# Reading Mutations at a Protein Interface: A Minibinder for Glutathione Reductase

Target, bacterial glutathione reductase (possibly a single domain of it): MDELFREVQLFLAAPSEHRDEFDASDALIWVDWGDEDESVLSYLNDILPETAQIDYECTDSETERGFDILLKKDGEAHVIPYATDAADRDTTLKAAQEYLAPAYEIRWYMGSLGSDTLAFAALPTDNWQKLEREFGAEQVTYYFAPIHADSQMFEMDVDEVFDLLEQRKQ

Starting minibinder: GLSEEEYEEEMEALLEYAEELVKEYKEIKERAREEIEDYREFKRKMRKIKREIMRELREEFPELDPDDIQKAKYFQLFLFAKLGR

The two are predicted to dock like this:
Amino acid sequence: MDELFREVQLFLAAPSEHRDEFDASDALIWVDWGDEDESVLSYLNDILPETAQIDYECTDSETERGFDILLKKDGEAHVIPYATDAADRDTTLKAAQEYLAPAYEIRWYMGSLGSDTLAFAALPTDNWQKLEREFGAEQVTYYFAPIHADSQMFEMDVDEVFDLLEQRKQ
Amino acid sequence: GLSEEEYEEEMEALLEYAEELVKEYKEIKERAREEIEDYREFKRKMRKIKREIMRELREEFPELDPDDIQKAKYFQLFLFAKLGR
């Protein structure tokens, strides 16, 4: 965990200079439209310490989707509320964020915007606060966008992606 | 710079070349998915190849707006990923 924080810290100190190294780092998980929703959770657990890992279970479902994902926390289980039978990585990421709050935050690495594979980091909330004190909240959120209930990530179409890329140049 | 007609001709060539490179990427991805067990290594290899595609497109079409090149590459990759081609 301290290594992942330091990799993010190094990147934020000089993003243009460290982008290639950071993109290859273990601080990021990379998710594409071909990944199943349970893979997103498995990838997140690879960057979370054992004590913070998401306890999930896939169960058989009568829907066309064929299974549901249960998130198990504090002796209770909650089904991820997918709206359709298709893979829905945005809903999975939002459910994971709700699960990890308030101790951990997942953020969308904005260097992956405009790619067919999106990247995410997960750090303790305190670590994000330290980064924001060091580099300013505007700098940190510019590169690592928080995930909210209304966030669009994999749901964005091509025009929306490129409109956002243009807005970010300003 | 290019005239409007010349730019359109170059854009058509860009789209054709991007399609060819993405087809090669798809073949490499299918083979790599079978051969590479570690998902992080697989993902790193795929990202490296996509960066090389962008580099090749920029070198081949130096007179086109880099944003148009990026859109052409993204469109081909998006169709591949979204439609499962």

Every structure here, and every gain, loss or null result, is a computational estimate, not a measurement.

## 1. Y39F/A81N

Consider Y39F/A81N. Relative to the starting design, which is the first reference, the predicted affinity of this mutant for the target is lowered. The reference stays as it is.

Tyr39 lies in the binder's helix 2 and Ala81 in helix 3. The first mutation removes a hydroxyl; the second puts a polar amide where there was a small methyl. Neither the reference nor the mutant is placed on the target with any confidence, so no contacts can explain the result.

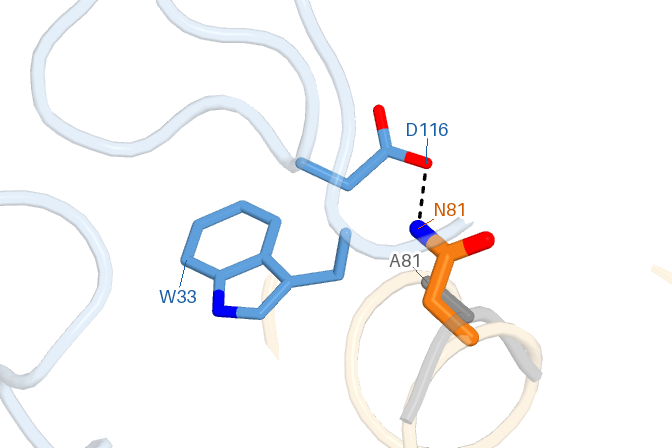
Close-up of A81N, with the old side chain in gray, the new one in orange, and the target's Trp33 and Asp116 in blue. Here and below, any dashes link polar atoms that lie close in one sampled model; the discussion ignores those that don't recur across predictions.

## 2. Y25P/D67V

Y25P/D67V: a worse binder, by prediction. Neither mutation is kept.

Tyr25 is in helix 1 and Asp67 in helix 3. Proline tends to break a helix, which may be part of the trouble, while D67V swaps a negative charge for a greasy side chain. The docked position is again uncertain, so the two effects cannot be separated.

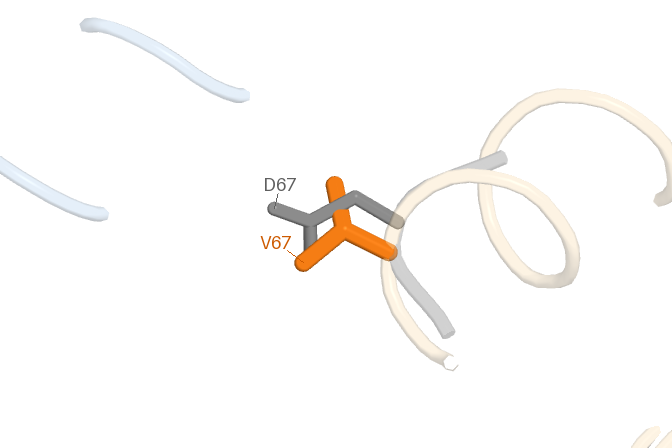
Close-up of D67V, with the old binder laid onto the new pose; no target residue is close enough to be drawn.

## 3. Y25F/K43R/F78L

The Y25F/K43R/F78L mutant, modelled in complex with the target, is seemingly no different as a binder. The reference is unchanged.

All three mutations are mild. In helix 1, Y25F loses a hydroxyl; in helix 2, K43R keeps a positive charge; in helix 3, F78L trades one hydrophobic side chain for a smaller one. That conservatism may be why little changes, though without a reliable pose it remains a guess.

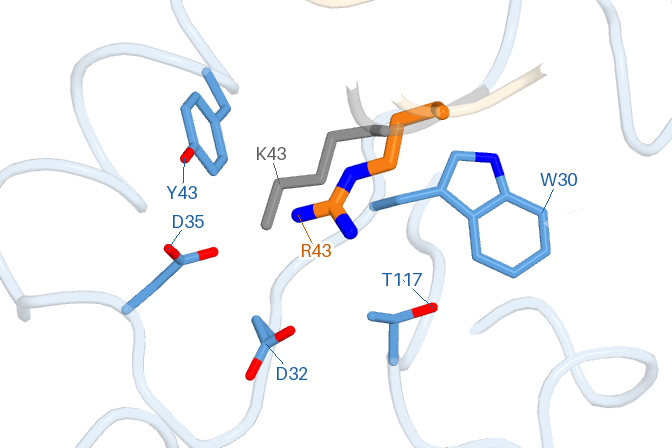
Close-up of K43R, with the target's Trp30, Asp32, Asp35, Tyr43 and Thr117.

## 4. Y39H/R40Q

For the Y39H/R40Q mutant, binding to the target probably persists unchanged. The starting design remains the reference.

These neighbors sit in helix 2. Y39H replaces one polar aromatic ring with another, and R40Q gives up a positive charge but stays polar. No contacts can be read with confidence, so a neutral result could mean two harmless changes or two that cancel.

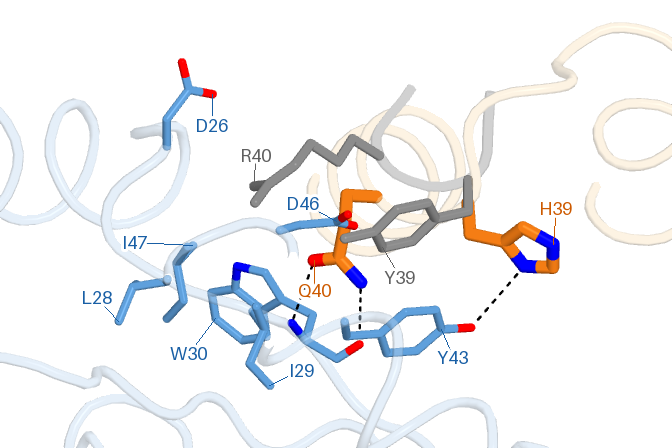
Close-up of Y39H and R40Q, with the target's Asp26, Leu28, Ile29, Trp30, Tyr43, Asp46 and Ile47.

## 5. K29L/Q70R/K71Y

Consider K29L/Q70R/K71Y. Relative to the reference, the predicted affinity of this mutant is lowered, and none of the three mutations is carried forward.

Lys29 is in helix 1; Gln70 and Lys71 are in helix 3. Two lysines lose their charge while Q70R adds one elsewhere. The model still cannot settle where the binder sits, so the contacts leave the loss unexplained.

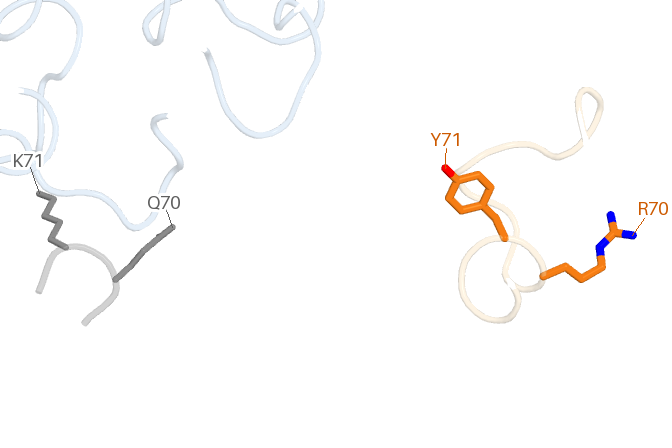
Close-up of Q70R and K71Y, with the old binder laid onto the new pose; no target residue is close enough to be drawn.

## 6. R44K/F78T

R44K/F78T: a better binder, by prediction. Both mutations enter the new reference.

The mutant now has a pose that can be read. In helix 3, Thr78 rests against the target's Trp33 and Asp116. In helix 2, Lys44 makes no lasting contact with the target, as might be expected of a swap that only preserves charge. The gain may come from threonine being smaller and more polar than phenylalanine, but the two mutations were not tested apart.

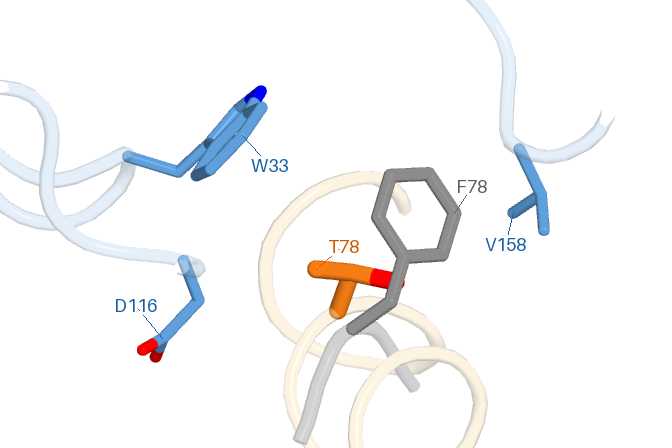
Close-up of F78T, with the target's Trp33, Asp116 and Val158.

## 7. D67E/K71Q

The D67E/K71Q mutant, modelled in complex with the target, is seemingly a weaker binder. The reference stands.

In the reference, both residues work from helix 3. Asp67 forms a salt bridge with the target's Lys169, despite lying near the like-charged Glu166. Lys71 pairs with the target's Asp159 and lies against Val158 and Phe162. The mutant has no trustworthy pose. D67E keeps its charge and K71Q does not, so the lost lysine charge is the likelier cause, though this is only an inference.

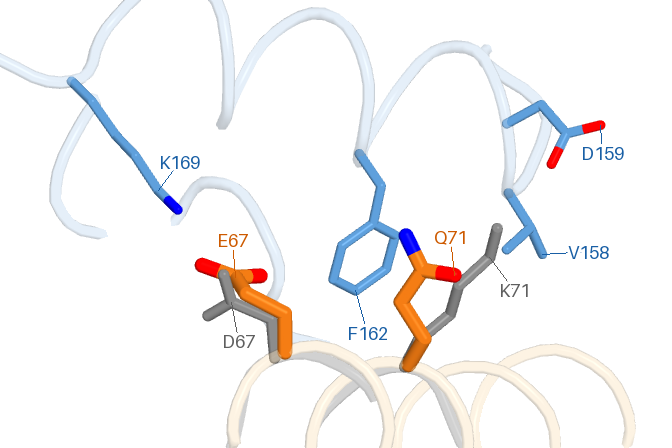
Close-up of D67E and K71Q, with the variant laid onto the earlier design's pose and the target's Val158, Asp159, Phe162 and Lys169 drawn.

## 8. K29N/K43M

For the K29N/K43M mutant, binding to the target probably deteriorates. Both lysines are retained.

In the reference, Lys29 of helix 1 forms a salt bridge with the target's Asp32. Lys43 of helix 2 pairs with Asp32 and Asp35 and also lies against Trp30 and Tyr43 of the target. Asparagine and methionine are both uncharged, so the likely cost is two positive charges lost beside an acidic loop.

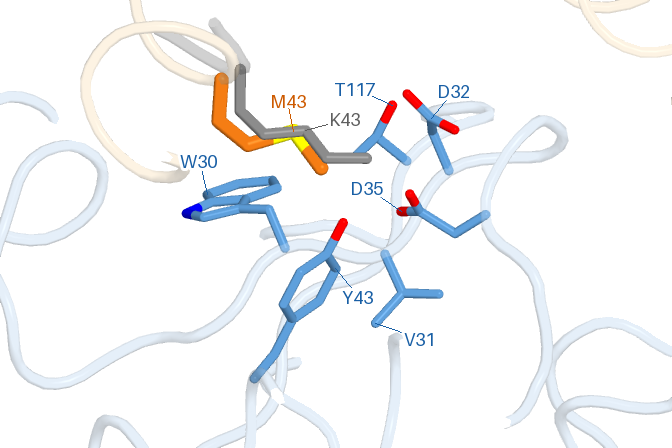
Close-up of K43M, with the target's Trp30, Val31, Asp32, Asp35, Tyr43 and Thr117.

## 9. R40H/D67Y/A81M

Consider R40H/D67Y/A81M. Relative to the reference, the predicted affinity of this mutant is greatly lowered, so the reference is kept.

Arg40, in helix 2, forms a salt bridge with the target's Asp26, and its side chain hydrogen-bonds to the backbone of Asp26 and Leu28. In helix 3, Asp67 pairs with Lys169 and Ala81 fits against Trp33. All three positions change in size or charge at once, and the mutant's pose is unreliable, so the blame cannot be divided.

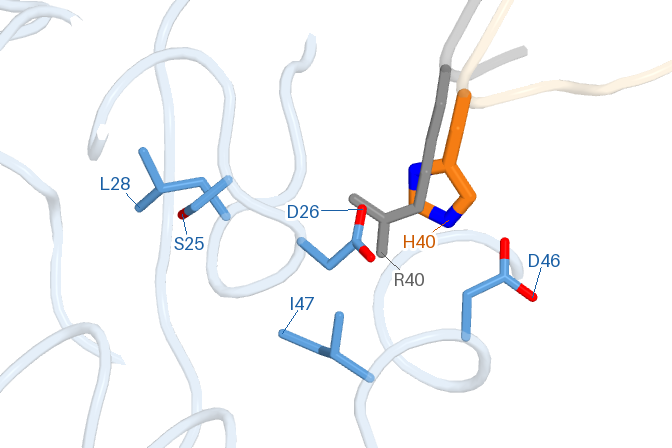
Close-up of R40H, with the target's Ser25, Asp26, Leu28, Asp46 and Ile47.

## 10. D67G/K82E

D67G/K82E: a worse binder, by prediction. The reference does not move.

Both positions are in helix 3. D67G removes the partner of the target's Lys169. Lys82 lies against the target's Trp33, and its side chain hydrogen-bonds to the backbone of Met156. K82E reverses the charge there, probably a poor match for a site already rich in acids.

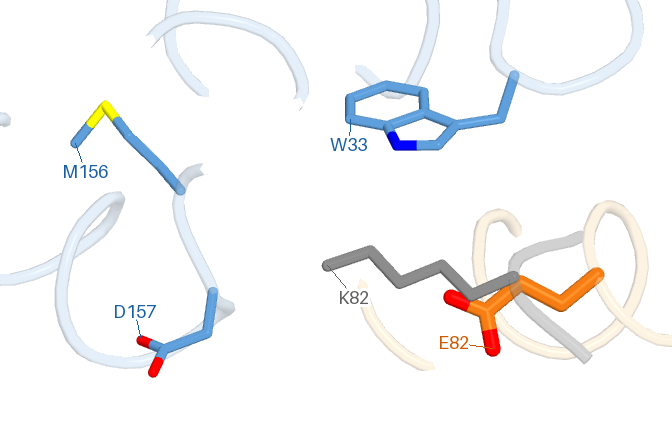
Close-up of K82E, with the target's Trp33, Met156 and Asp157.

## 11. Y74S/K82I

The Y74S/K82I mutant, modelled in complex with the target, is seemingly a much stronger binder. It becomes the reference.

Both mutations are in helix 3. Tyr74 touched the target's Gly114, Ser115, Val158 and Phe162; the smaller Ser74 keeps Gly114 and Phe162 and adds a side-chain hydrogen bond to the backbone of Gly114. Ile82 gives up lysine's hydrogen bond to Met156 but rests on Trp33, Asp157 and Val158, where a hydrophobic side chain plausibly fits better.

The whole pose also shifts. The binder's Tyr25 now hydrogen-bonds to the target's Asp116, and Lys29 forms a salt bridge with it. Some contacts go: Arg40 no longer lies against Asp26, nor Lys50 against Asp116, and Asp67 moves away from Glu166. The gain belongs to the pair.

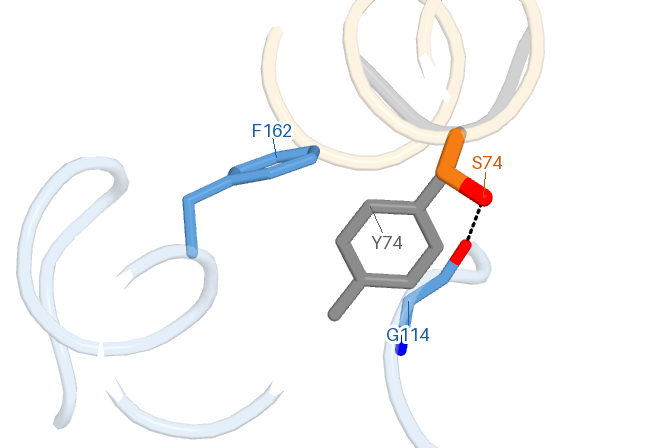
Close-up of Y74S, with the old binder laid onto the new pose and the target's Gly114 and Phe162 drawn.

## 12. Y25F/K50I

For the Y25F/K50I mutant, binding to the target probably deteriorates sharply. Neither mutation is adopted.

In the reference, Tyr25 of helix 1 hydrogen-bonds to the target's Asp116. Lys50 of helix 2 forms a salt bridge with the same aspartate and hydrogen-bonds to Ser115 and Thr117. Phenylalanine cannot make tyrosine's hydroxyl bond, and isoleucine has no charge, so Asp116 probably loses two polar partners.

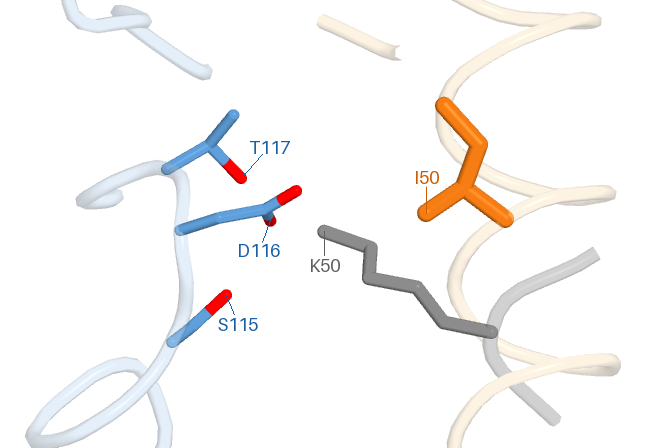
Close-up of K50I, with the target's Ser115, Asp116 and Thr117.

## 13. T78I/I82L

Consider T78I/I82L. Relative to the reference, the predicted affinity of this mutant is greatly lowered. Thr78 and Ile82 remain.

Both sit in helix 3. Thr78 now rests on the target's Val158, Val161 and Phe162, and Ile82 on Trp33, Asp157 and Val158. The replacements are close in size and suit greasy surroundings, so the contacts do not explain so large a loss.

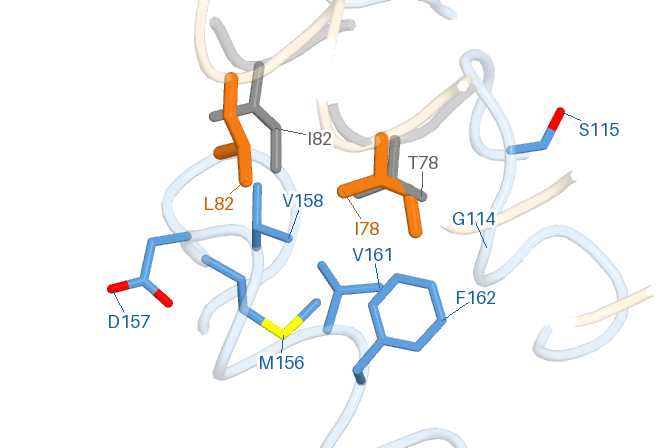
Close-up of T78I and I82L, with the variant laid onto the earlier design's pose and the target's Gly114, Ser115, Met156, Asp157, Val158, Val161 and Phe162 drawn.

## 14. S74Y/T78F

S74Y/T78F: a far worse binder, by prediction. The reference is untouched.

These mutations restore the starting residues at two helix 3 positions, while Ile82 stays. Ser74 had hydrogen-bonded to the backbone of the target's Gly114, and Thr78 had nestled against Val158, Val161 and Phe162. Two large aromatic rings are probably too bulky for this arrangement.

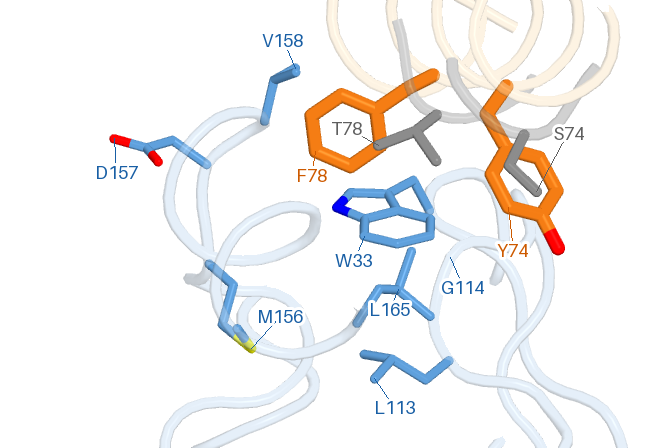
Close-up of S74Y and T78F, with the target's Trp33, Leu113, Gly114, Met156, Asp157, Val158 and Leu165.

## 15. R33A/Y39W/R40Y

The R33A/Y39W/R40Y mutant, modelled in complex with the target, is seemingly a much weaker binder. All three original residues are kept.

Arg33 of helix 1 forms salt bridges with the target's Asp32 and Asp35. In helix 2, Tyr39 lies against Tyr43 and Asp46 and hydrogen-bonds to Asp46, while Arg40 pairs with Asp26. Losing two positive charges opposite aspartates is a likely cause, though Y39W may contribute.

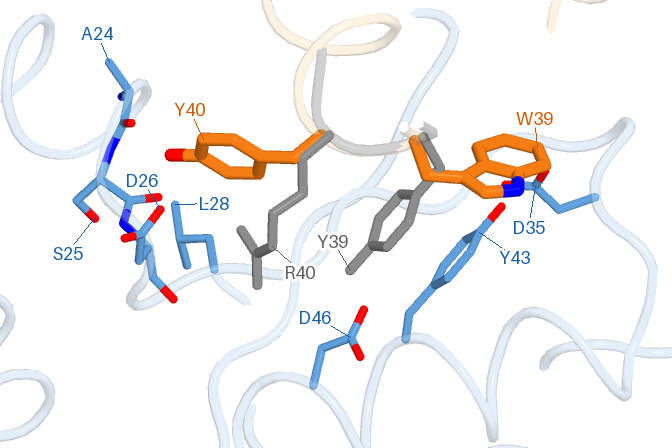
Close-up of Y39W and R40Y, with the variant laid onto the earlier design's pose and the target's Ala24, Ser25, Asp26, Leu28, Asp35, Tyr43 and Asp46 drawn.

## 16. Y39H/K44R/L83Y

For the Y39H/K44R/L83Y mutant, binding to the target probably improves. All three mutations join the reference.

In helix 2, His39 keeps the hydrogen bond to the target's Asp46 and the contact with Tyr43. Arg44, like the lysine before it, makes no lasting contact. In helix 3, Leu83 had no steady contact, whereas Tyr83 lies against Val158. This added aromatic contact may help, but no mutant isolates it. Arg33 loses its salt bridge with Asp35, so the gain comes despite a cost.

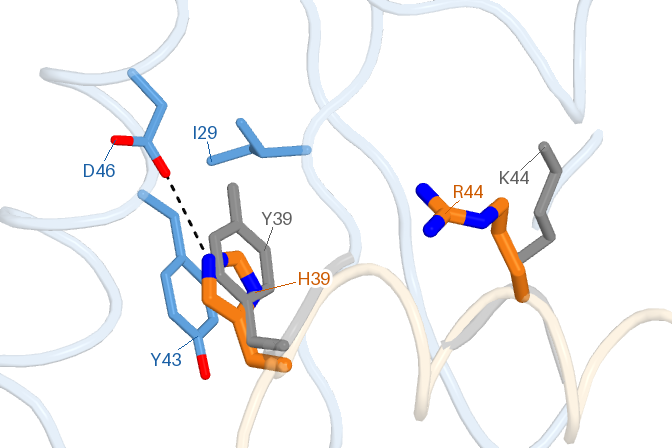
Close-up of Y39H and K44R, with the target's Ile29, Tyr43 and Asp46.

## 17. K43L/I82L

Consider K43L/I82L. Relative to the reference, the predicted affinity of this mutant is greatly lowered, and the reference stays.

Lys43, in helix 2, forms a salt bridge with the target's Asp35, and its side chain hydrogen-bonds to the backbone of Trp30. Leu43 keeps only the contact with Trp30; the lost charge is the likeliest reason for the decline. In helix 3, Leu82 touches the same target residues as Ile82. Elsewhere, His39 loses its bond to Asp46 and Arg47 its bond to the backbone of Asp23, while Arg33 regains Asp35 and Arg40 touches Asp26.

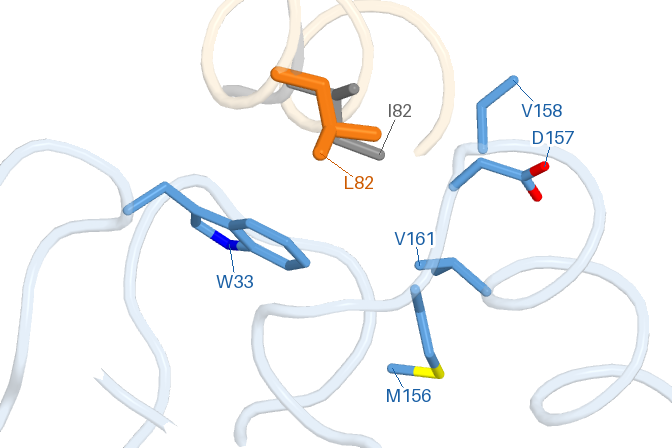
Close-up of I82L, with the target's Trp33, Met156, Asp157, Val158 and Val161.

## The final design

The best design is the mutant from trial 16. It is predicted to bind far better than the starting design, from which it differs by Y39H, Y74S, F78T, K82I and L83Y; position 44 is back to its original arginine.

Final design: GLSEEEYEEEMEALLEYAEELVKEYKEIKERAREEIEDHREFKRKMRKIKREIMRELREEFPELDPDDIQKAKSFQLTLFAIYGR

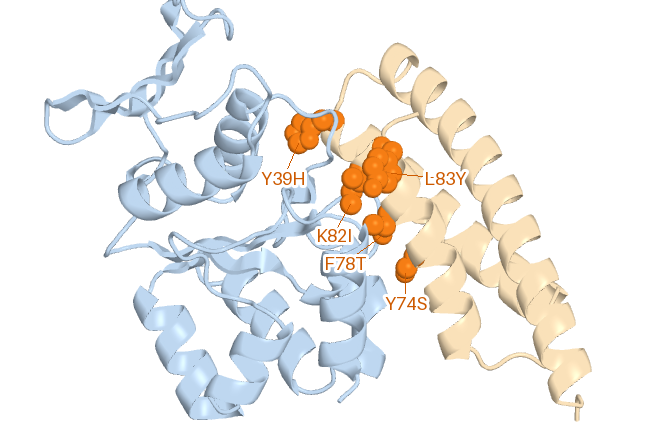
The whole final complex, with the target in pale blue, the binder in pale orange, and the side chains that differ from the start as orange spheres.

## What this target wants from a binder

Every mutant here combined mutations, so these lessons are what the predictions favor, not proven single effects.

On helices 1 and 2, the predictions favor positive charge facing the target's aspartates. Lys29, Arg33, Lys43 and Lys50 meet Asp32, Asp35 and Asp116, and mutants that neutralized them fared worse. K43R, which keeps the charge, was part of a neutral mutant. Arg40 is less clear: R40Q was in a neutral mutant, R40H and R40Y in much worse ones. Position 39 seems to want a polar ring, tyrosine or histidine, that can reach Asp46. Tyr25 is worth keeping for Asp116, although Y25F looked harmless in the starting design.

Helix 3 needs a closer fit. The predictions favor serine at 74, threonine at 78, alanine at 81, isoleucine at 82 and tyrosine at 83, around Trp33, Gly114, Val158 and Phe162. Lys71 is best left charged. Asp67 is best left alone too, since all four replacements came in worse mutants, though the reason is unclear.

Avoid stripping lysines or arginines that face aspartates, placing a negative charge at 82, or adding bulk at 74 and 81. Even gentle swaps at 78 and 82 deserve caution.